Student: Which surface of the target, a WYL domain-containing protein from Sphingomonas, does this antibody Fv cover?

The target sequence is: MQRICLSVRYNNMDMILAPHMLWTKHGDLHVDAVTVERAGSPPKIFKVGTFKLLGLGNVALTSRTFDPQPEFDPNDPKYAEAPVASVQR

The starting design is: VH: EVQLVQSGAEVKKPGESLKISCQAFGYTFTNHAIEWIRQMPGQGLEWIGLIAPLFSAANYNENFKGQATLSADKSSSTAYLQWSSLKASDTAMYFCARIGHGGGNINALGYWGQGTMVTVSS VL: DVVMTQTPLSLPVTPGEPASISCTSGQSLLDSDGDTFLHWYLQKPGQSPKLLIYKVSNRFSGVPDRFSGSGSGTDFTLKISRVEAEDVGVYFCSQAKQLPFTFGQGTKLEIK

Structure prediction before any mutation:
Amino acid sequence: MQRICLSVRYNNMDMILAPHMLWTKHGDLHVDAVTVERAGSPPKIFKVGTFKLLGLGNVALTSRTFDPQPEFDPNDPKYAEAPVASVQR
Amino acid sequence: EVQLVQSGAEVKKPGESLKISCQAFGYTFTNHAIEWIRQMPGQGLEWIGLIAPLFSAANYNENFKGQATLSADKSSSTAYLQWSSLKASDTAMYFCARIGHGGGNINALGYWGQGTMVTVSS
Amino acid sequence: DVVMTQTPLSLPVTPGEPASISCTSGQSLLDSDGDTFLHWYLQKPGQSPKLLIYKVSNRFSGVPDRFSGSGSGTDFTLKISRVEAEDVGVYFCSQAKQLPFTFGQGTKLEIK
Repeated sequence: MQRICLSVRYNNMDMILAPHMLWTKHGDLHVDAVTVERAGSPPKIFKVGTFKLLGLGNVALTSRTFDPQPEFDPNDPKYAEAPVASVQR
Repeated sequence: EVQLVQSGAEVKKPGESLKISCQAFGYTFTNHAIEWIRQMPGQGLEWIGLIAPLFSAANYNENFKGQATLSADKSSSTAYLQWSSLKASDTAMYFCARIGHGGGNINALGYWGQGTMVTVSS
Repeated sequence: DVVMTQTPLSLPVTPGEPASISCTSGQSLLDSDGDTFLHWYLQKPGQSPKLLIYKVSNRFSGVPDRFSGSGSGTDFTLKISRVEAEDVGVYFCSQAKQLPFTFGQGTKLEIK
């Protein structure tokens, strides 16, 4: 998975996400991603959150790149049953 | 209103390749995986794998790794199953499917394509 | 891989009588969130499979209430309280607890 941000609509806000892991929870796609912008401004804390793809509106790849969070672990047991793709290191 | 429409039946010879399509309608294509299942004549169902269209990323059943290739074209909302070097034992009905949603986190395959019959014979 | 075993494989039934299909899994289908990822599908002759029951006991939209599912852990049952002619086909249990997803062998329900 390339180091390319997504633009999305989530909770009535425009957000920019840095996707780190694409995985499925029992067939339902999830992306673990860092929020880079929320309503046009960076968040106070950058950390990996879990998003259902179904809950994201207007999803598009952007030209914006990112560096993966150092604490992100693609071998976290939460991914063990159904990983699909992880961000390039 | 969600609908998966597959390409038509195919007759192949051993050693040939296969590419069948599954066009999705009625939802945002990048929101859901497309799963592929095959059914050999008179037999049960085998899960081939899934494709996540947003990143063209796939997970495969180990039994089909190296034979099956899953891909997606976001611009046409179409998923593809490719099969290299077909054998007579690959004669089967091939289905694409997606999980169903009725507002309750239904993690079961609620939407199925009509199937594509592939016959491999000399 | 999680092995799914169905019994019986052939089930002839007199219309109006009950039917029962057993499915066992090689390991627990209970997830850490408390859901159990066991599903039932019906494939009528000449058709694609259709979802019948999801997560053990939940009827999918449009499924008649004569169909019910039960069970826990590794042992599951699909029951039809009164079989109708339209219920003919092959019933599959499946697990979606972990990849690869797997199916039982199928139970062919026929009218005597």

Tutor: It covers a hydrophobic patch and neighboring loops. The heavy chain (HC) lies against target L6, L22, L29, L53, L54 and V59. The light chain (LC) meets target E81 and A82 and, together with HC CDR3, surrounds the turn carrying target H26 and G27. Numbering is sequential along each chain. All structures, and the effects of all substitutions, are computed rather than measured.

Student: What happens in the first step, with HC L50F, HC F55Y and LC D31Q?

Tutor: The modelled interaction gets much weaker. Originally, HC F55 nestles against target M1, L6, P19 and L22, HC L50 grazes target T24 and V84, and LC D31 hydrogen-bonds to target H26. Added bulk or a buried hydroxyl may fit poorly, but the variant has no reliable pose to show the cause. The start remains the working design.

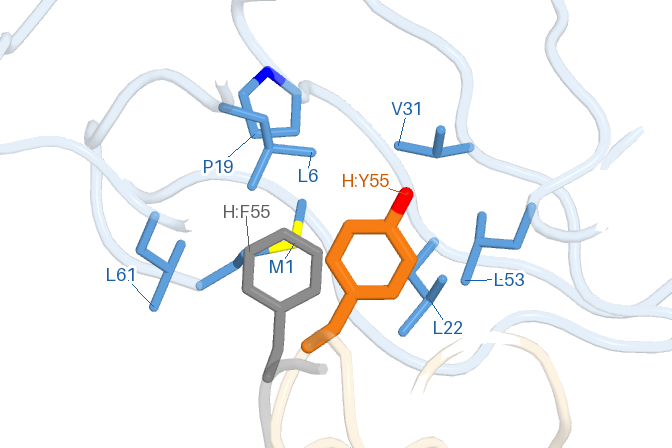
HC F55Y is laid onto the earlier pose near target M1, L6, P19 and L22, with the old side chain gray, the new one orange and target residues blue. Only one of the repeated predictions is pictured each time, with dashes for its possible hydrogen bonds; the text goes by what most predictions agree on, which may be fewer bonds.

Student: How about HC N107Y with LC D33V and LC F101I?

Tutor: That variant is expected to be a far weaker binder. HC N107 hydrogen-bonds to the target K25 backbone, LC D33 forms a salt bridge with that lysine, and LC F101 rests on target H26 and G27. None of the replacements holds a steady contact, so the loss probably reflects a loosened grip on this turn.

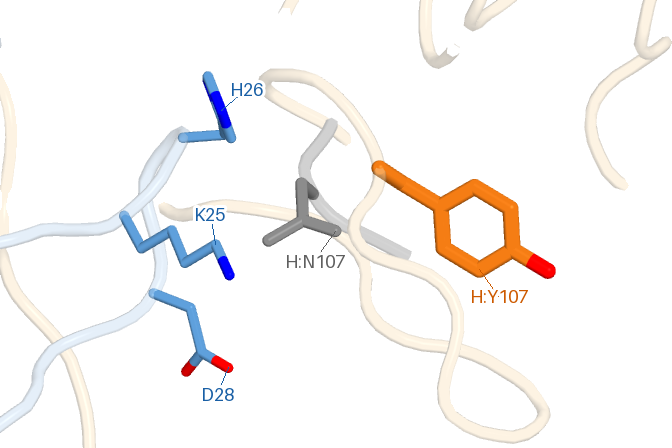
HC N107Y is shown with target K25, H26 and D28.

Student: What does LC L99F do?

Tutor: It is predicted to stabilize the complex. This CDR3 residue keeps its backbone hydrogen bond to target E81 and its contact with A82, while the ring also reaches target P83. Aromatic rings often sit well against proline, which may explain the gain. HC L50 also settles against target T24. LC F99 enters the working design.

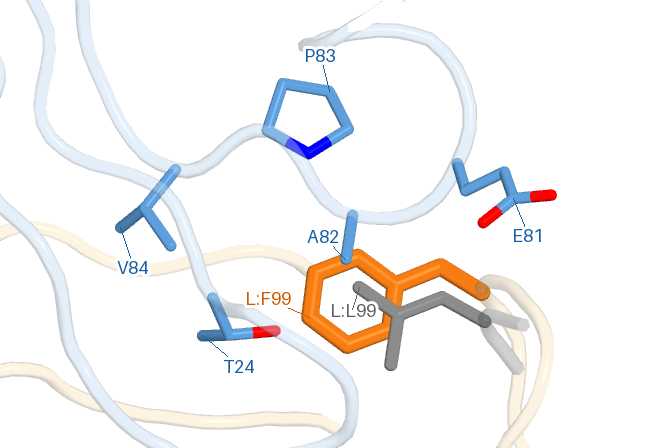
LC L99F is shown with target T24, E81, A82 and P83.

Student: And HC N31K, HC A57S and LC Q98Y together?

Tutor: The combination is computed to be unfavorable. All three positions keep their contacts, and HC K31 adds a hydrogen bond to the target L56 backbone. Elsewhere, however, HC A52 leaves target L22, and LC K97 loses its backbone hydrogen bond to target H26. Those losses may outweigh the gains, though no single substitution can be blamed.

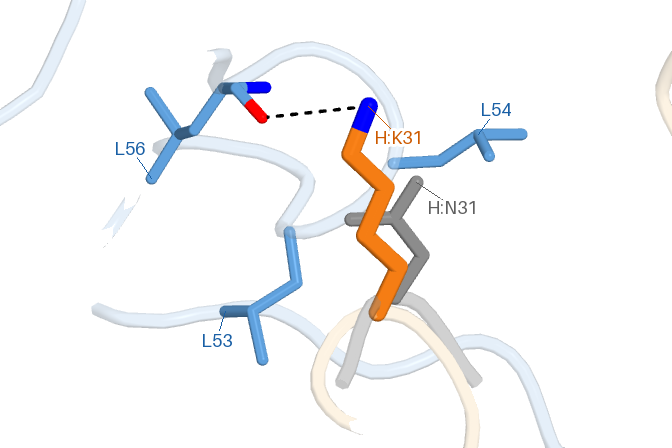
HC N31K appears beside target L53, L54 and L56.

Student: What comes of HC T30Y, A33I and L50S?

Tutor: By the model, this variant is much less likely to bind. In the working design, HC A33 touches target L29, HC L50 touches target T24, and HC T30 only brushes target L53. The variant cannot be placed with confidence, so crowding by isoleucine or lost packing with serine are only guesses.

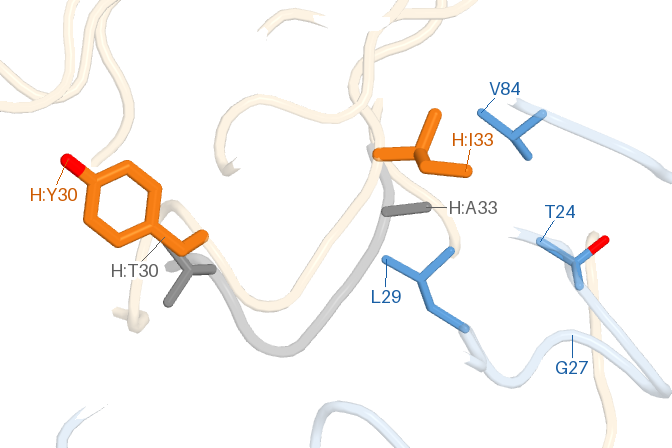
HC A33I and T30Y are shown with target T24, G27, L29 and V84.

Student: What about HC G102E?

Tutor: Predicted binding is essentially unchanged. Neither glycine nor glutamate at this CDR3 position holds a contact with the target, so the new charge apparently has no partner. The working design stays as it is.

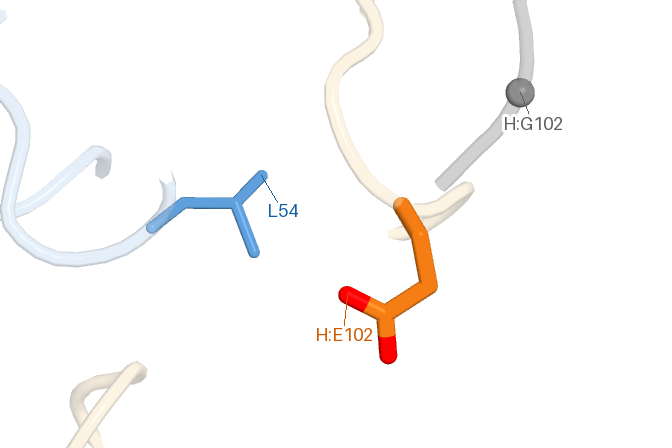
HC G102E is shown near target L54, with the old binder laid onto the new pose.

Student: How do HC A57W, LC D33W and LC F99M fare?

Tutor: They are predicted to destabilize the complex severely. They remove the carboxylate that pairs with target K25 and the ring against target P83, and put tryptophan where HC A57 just skims target L22, V84 and A85. Any of these could matter, and no trustworthy pose emerges.

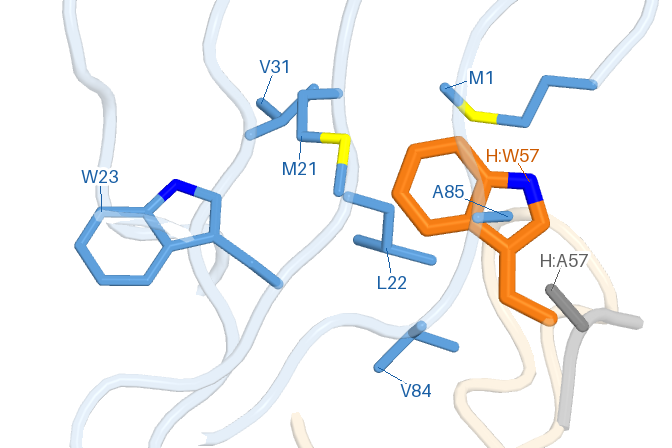
HC A57W is laid onto the earlier pose among target M1, L22, V84 and A85.

Student: What does HC G104N do?

Tutor: It is computed to be roughly neutral. This CDR3 position has no lasting contact with the target as either glycine or asparagine, so the added amide seems to find nothing there to bond with. HC G104 remains in the working design.

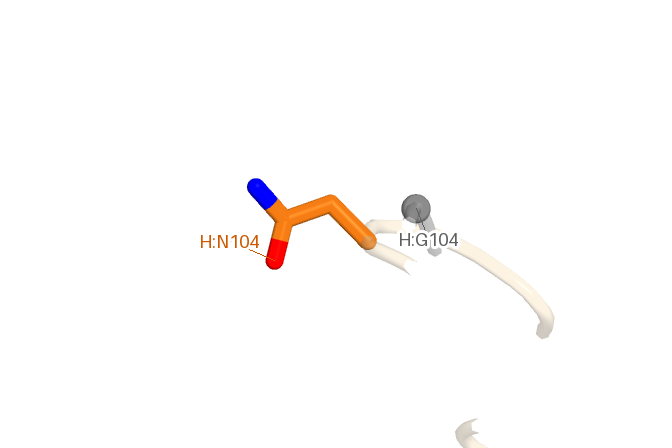
HC G104N is shown with no target residue close enough to be drawn.

Student: And HC A57Y by itself?

Tutor: The modelled interaction gets weaker. Tyrosine lies against target M1, L22 and A85, making fuller contact than alanine does, so the contacts do not explain the result. Touching more of the target does not guarantee a better fit, and HC A57 stays.

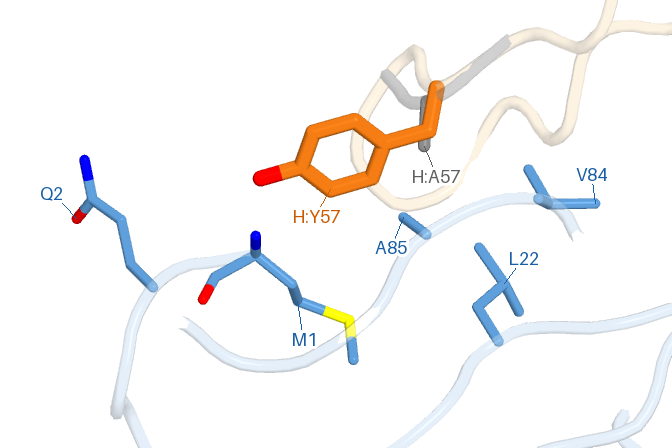
HC A57Y is shown with target M1, L22, V84 and A85.

Student: What is the effect of HC L54R?

Tutor: It is computed to be strongly unfavorable. The CDR2 leucine sits against target L53 and V59, whereas arginine keeps only V59, and HC A52 also loses target L22. The likely problem is a charge on a greasy surface, where nothing repays the cost of shedding its water.

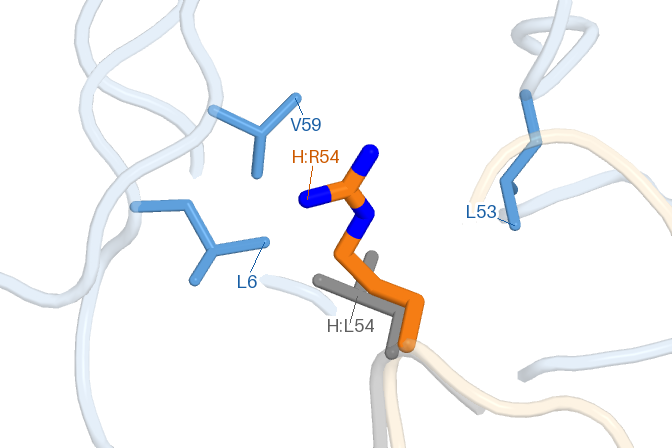
HC L54R appears with target L6, L53 and V59.

Student: How does HC H101Y turn out?

Tutor: The variant is about as likely to bind, by the model. Neither ring engages the target steadily, which fits the lack of effect. The working design keeps histidine.

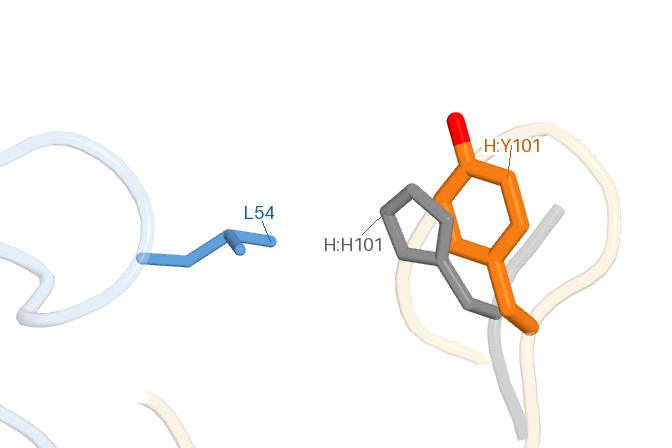
HC H101Y is shown near target L54.

Student: What about LC D33E?

Tutor: This is expected to be a weaker binder. Glutamate preserves the salt bridge with target K25, but nearby LC D31 no longer rests against target H26. The longer side chain may shift CDR1 slightly to keep its pairing, so matching the charge seems insufficient. Aspartate stays.

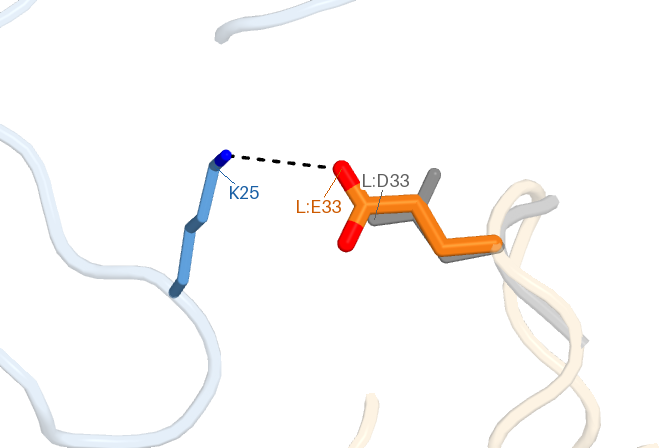
LC D33E is shown with target K25.

Student: What happens with HC S56N, HC G102E and LC F37Y?

Tutor: The modelled interaction gets stronger. LC Y37 leans on target H26 as phenylalanine does, and neither HC position has a steady contact before or after, so the contacts leave the gain unexplained. HC G102E makes little difference alone, and the other two are not isolated. All three join the working design.

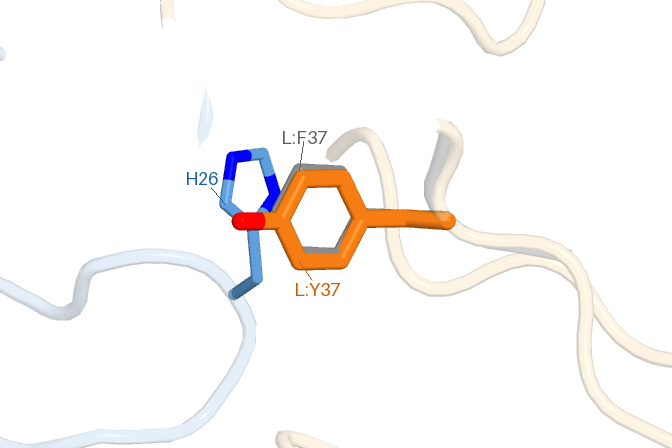
LC F37Y appears beside target H26.

Student: And HC N31L?

Tutor: It is computed to be favorable. Asparagine at this CDR1 position touches only target L54, while leucine spreads across target L53, L54 and V59, although HC L54 gives up target L53. A nonpolar side chain plausibly suits this hydrophobic cluster better than an amide. HC L31 is carried forward.

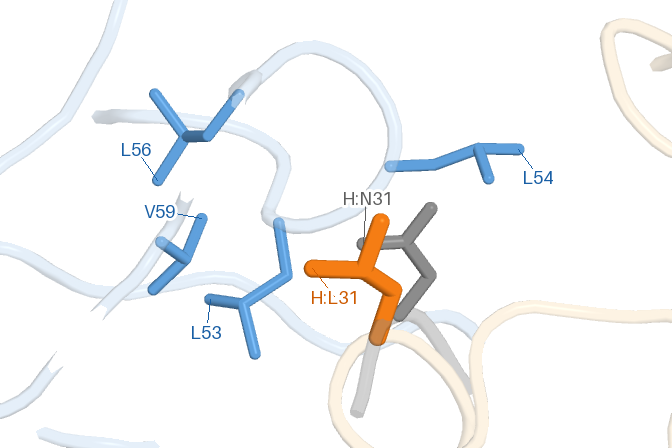
HC N31L is shown with target L53, L54, L56 and V59.

Student: What does HC A52L do?

Tutor: It is predicted to destabilize the complex greatly. Leucine keeps alanine's contacts with target L22 and L29 and adds L53, but its neighbors rearrange. HC A33 loses target L29, HC I99 loses target D28, and HC L50 trades target T24 for V84. Despite some new contacts, the larger side chain seems to wedge the HC out of position, so alanine stays.

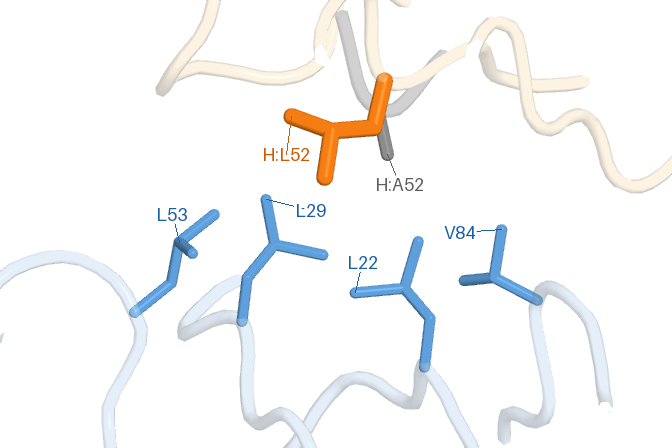
HC A52L is shown among target L22, L29, L53 and V84.

Student: How about LC F101Q?

Tutor: By the model, binding becomes less likely. Phenylalanine covers target H26 and G27, while glutamine makes no lasting contact. HC N107 gains a hydrogen bond to target D28, apparently too little to replace a flat ring against the turn. LC F101 is retained.

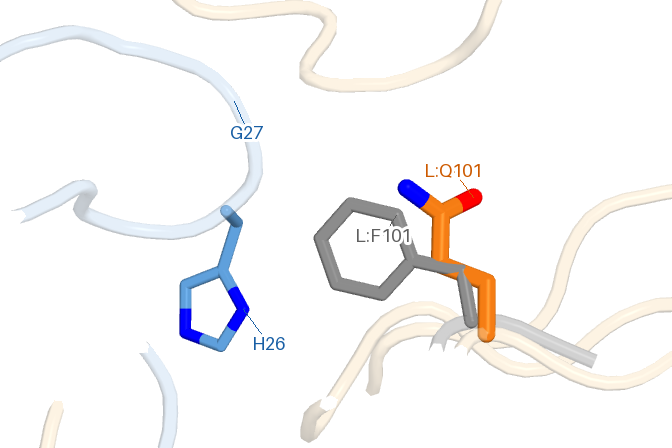
LC F101Q appears with target H26 and G27.

Student: What comes of HC A52L, I99Y and N107H together?

Tutor: The result is expected to be a weaker binder than the working design. HC L52 touches target L22 and L53 but not L29, and HC Y99 keeps target G27 but drops D28. HC H107 lies along the turn and bonds to the backbone of target H26 instead of K25, while LC A96 loses its hydrogen bond to target H26. The setback is smaller than with HC A52L alone, so the other two substitutions may partly compensate. None is kept.

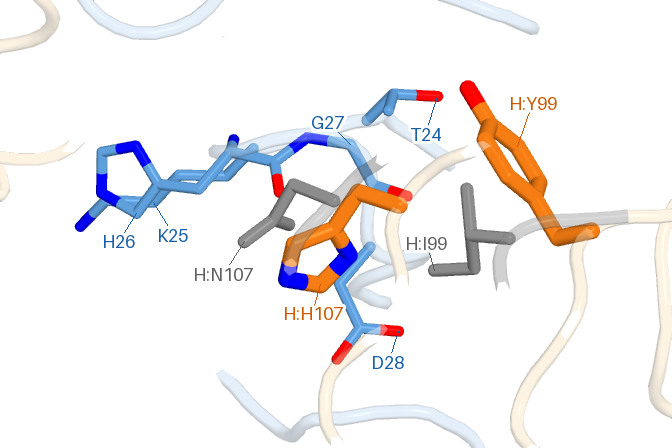
HC N107H and I99Y are shown with target K25, H26, G27 and D28.

Student: Which design is best overall?

Tutor: The one carrying HC N31L, S56N and G102E with LC F37Y and L99F. It is expected to be a much stronger binder than the start, and its interface is predicted with confidence.

Its sequence is: VH: EVQLVQSGAEVKKPGESLKISCQAFGYTFTLHAIEWIRQMPGQGLEWIGLIAPLFNAANYNENFKGQATLSADKSSSTAYLQWSSLKASDTAMYFCARIGHEGGNINALGYWGQGTMVTVSS VL: DVVMTQTPLSLPVTPGEPASISCTSGQSLLDSDGDTYLHWYLQKPGQSPKLLIYKVSNRFSGVPDRFSGSGSGTDFTLKISRVEAEDVGVYFCSQAKQFPFTFGQGTKLEIK

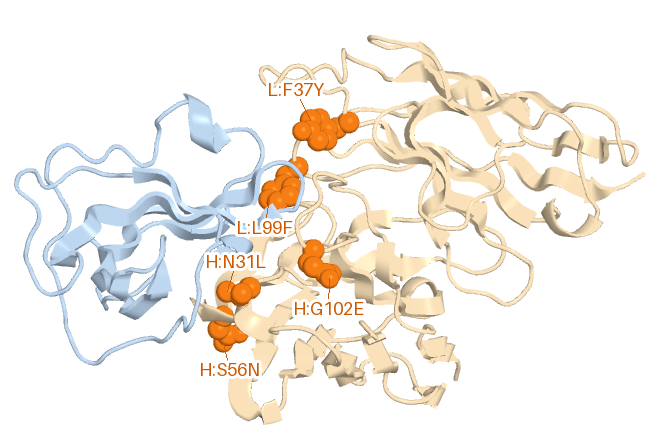
The whole final complex is shown with the target pale blue, the binder pale orange and the side chains that differ from the start as orange spheres.

Student: So what does this target want from a binder?

Tutor: The predictions favor nonpolar side chains on its leucine-rich patch: HC L31 against target L53, L54 and V59, HC L54 against target L6 and V59, and HC F55 against target M1, L6, P19 and L22. Nearby, they favor small residues at HC 52 and 57, and possibly HC 33.

Around target H26, they favor aromatic rings at LC 37 and 101, with hydrogen bonds from LC D31 and the backbones of LC A96 and K97, while HC N107 holds the target K25 backbone. Along target E81 to P83, LC K97 supplies a salt bridge and LC 99 does best with phenylalanine. HC 101, 102 and 104 tolerate the substitutions tried.

The predictions argue against a positive charge at HC 54, bulk at HC 52 or 57, a longer acid at LC 33, and losing the ring at LC 101. Above all, they discourage gaining a contact at the expense of those already holding the hydrophobic patch and the target's H26 turn.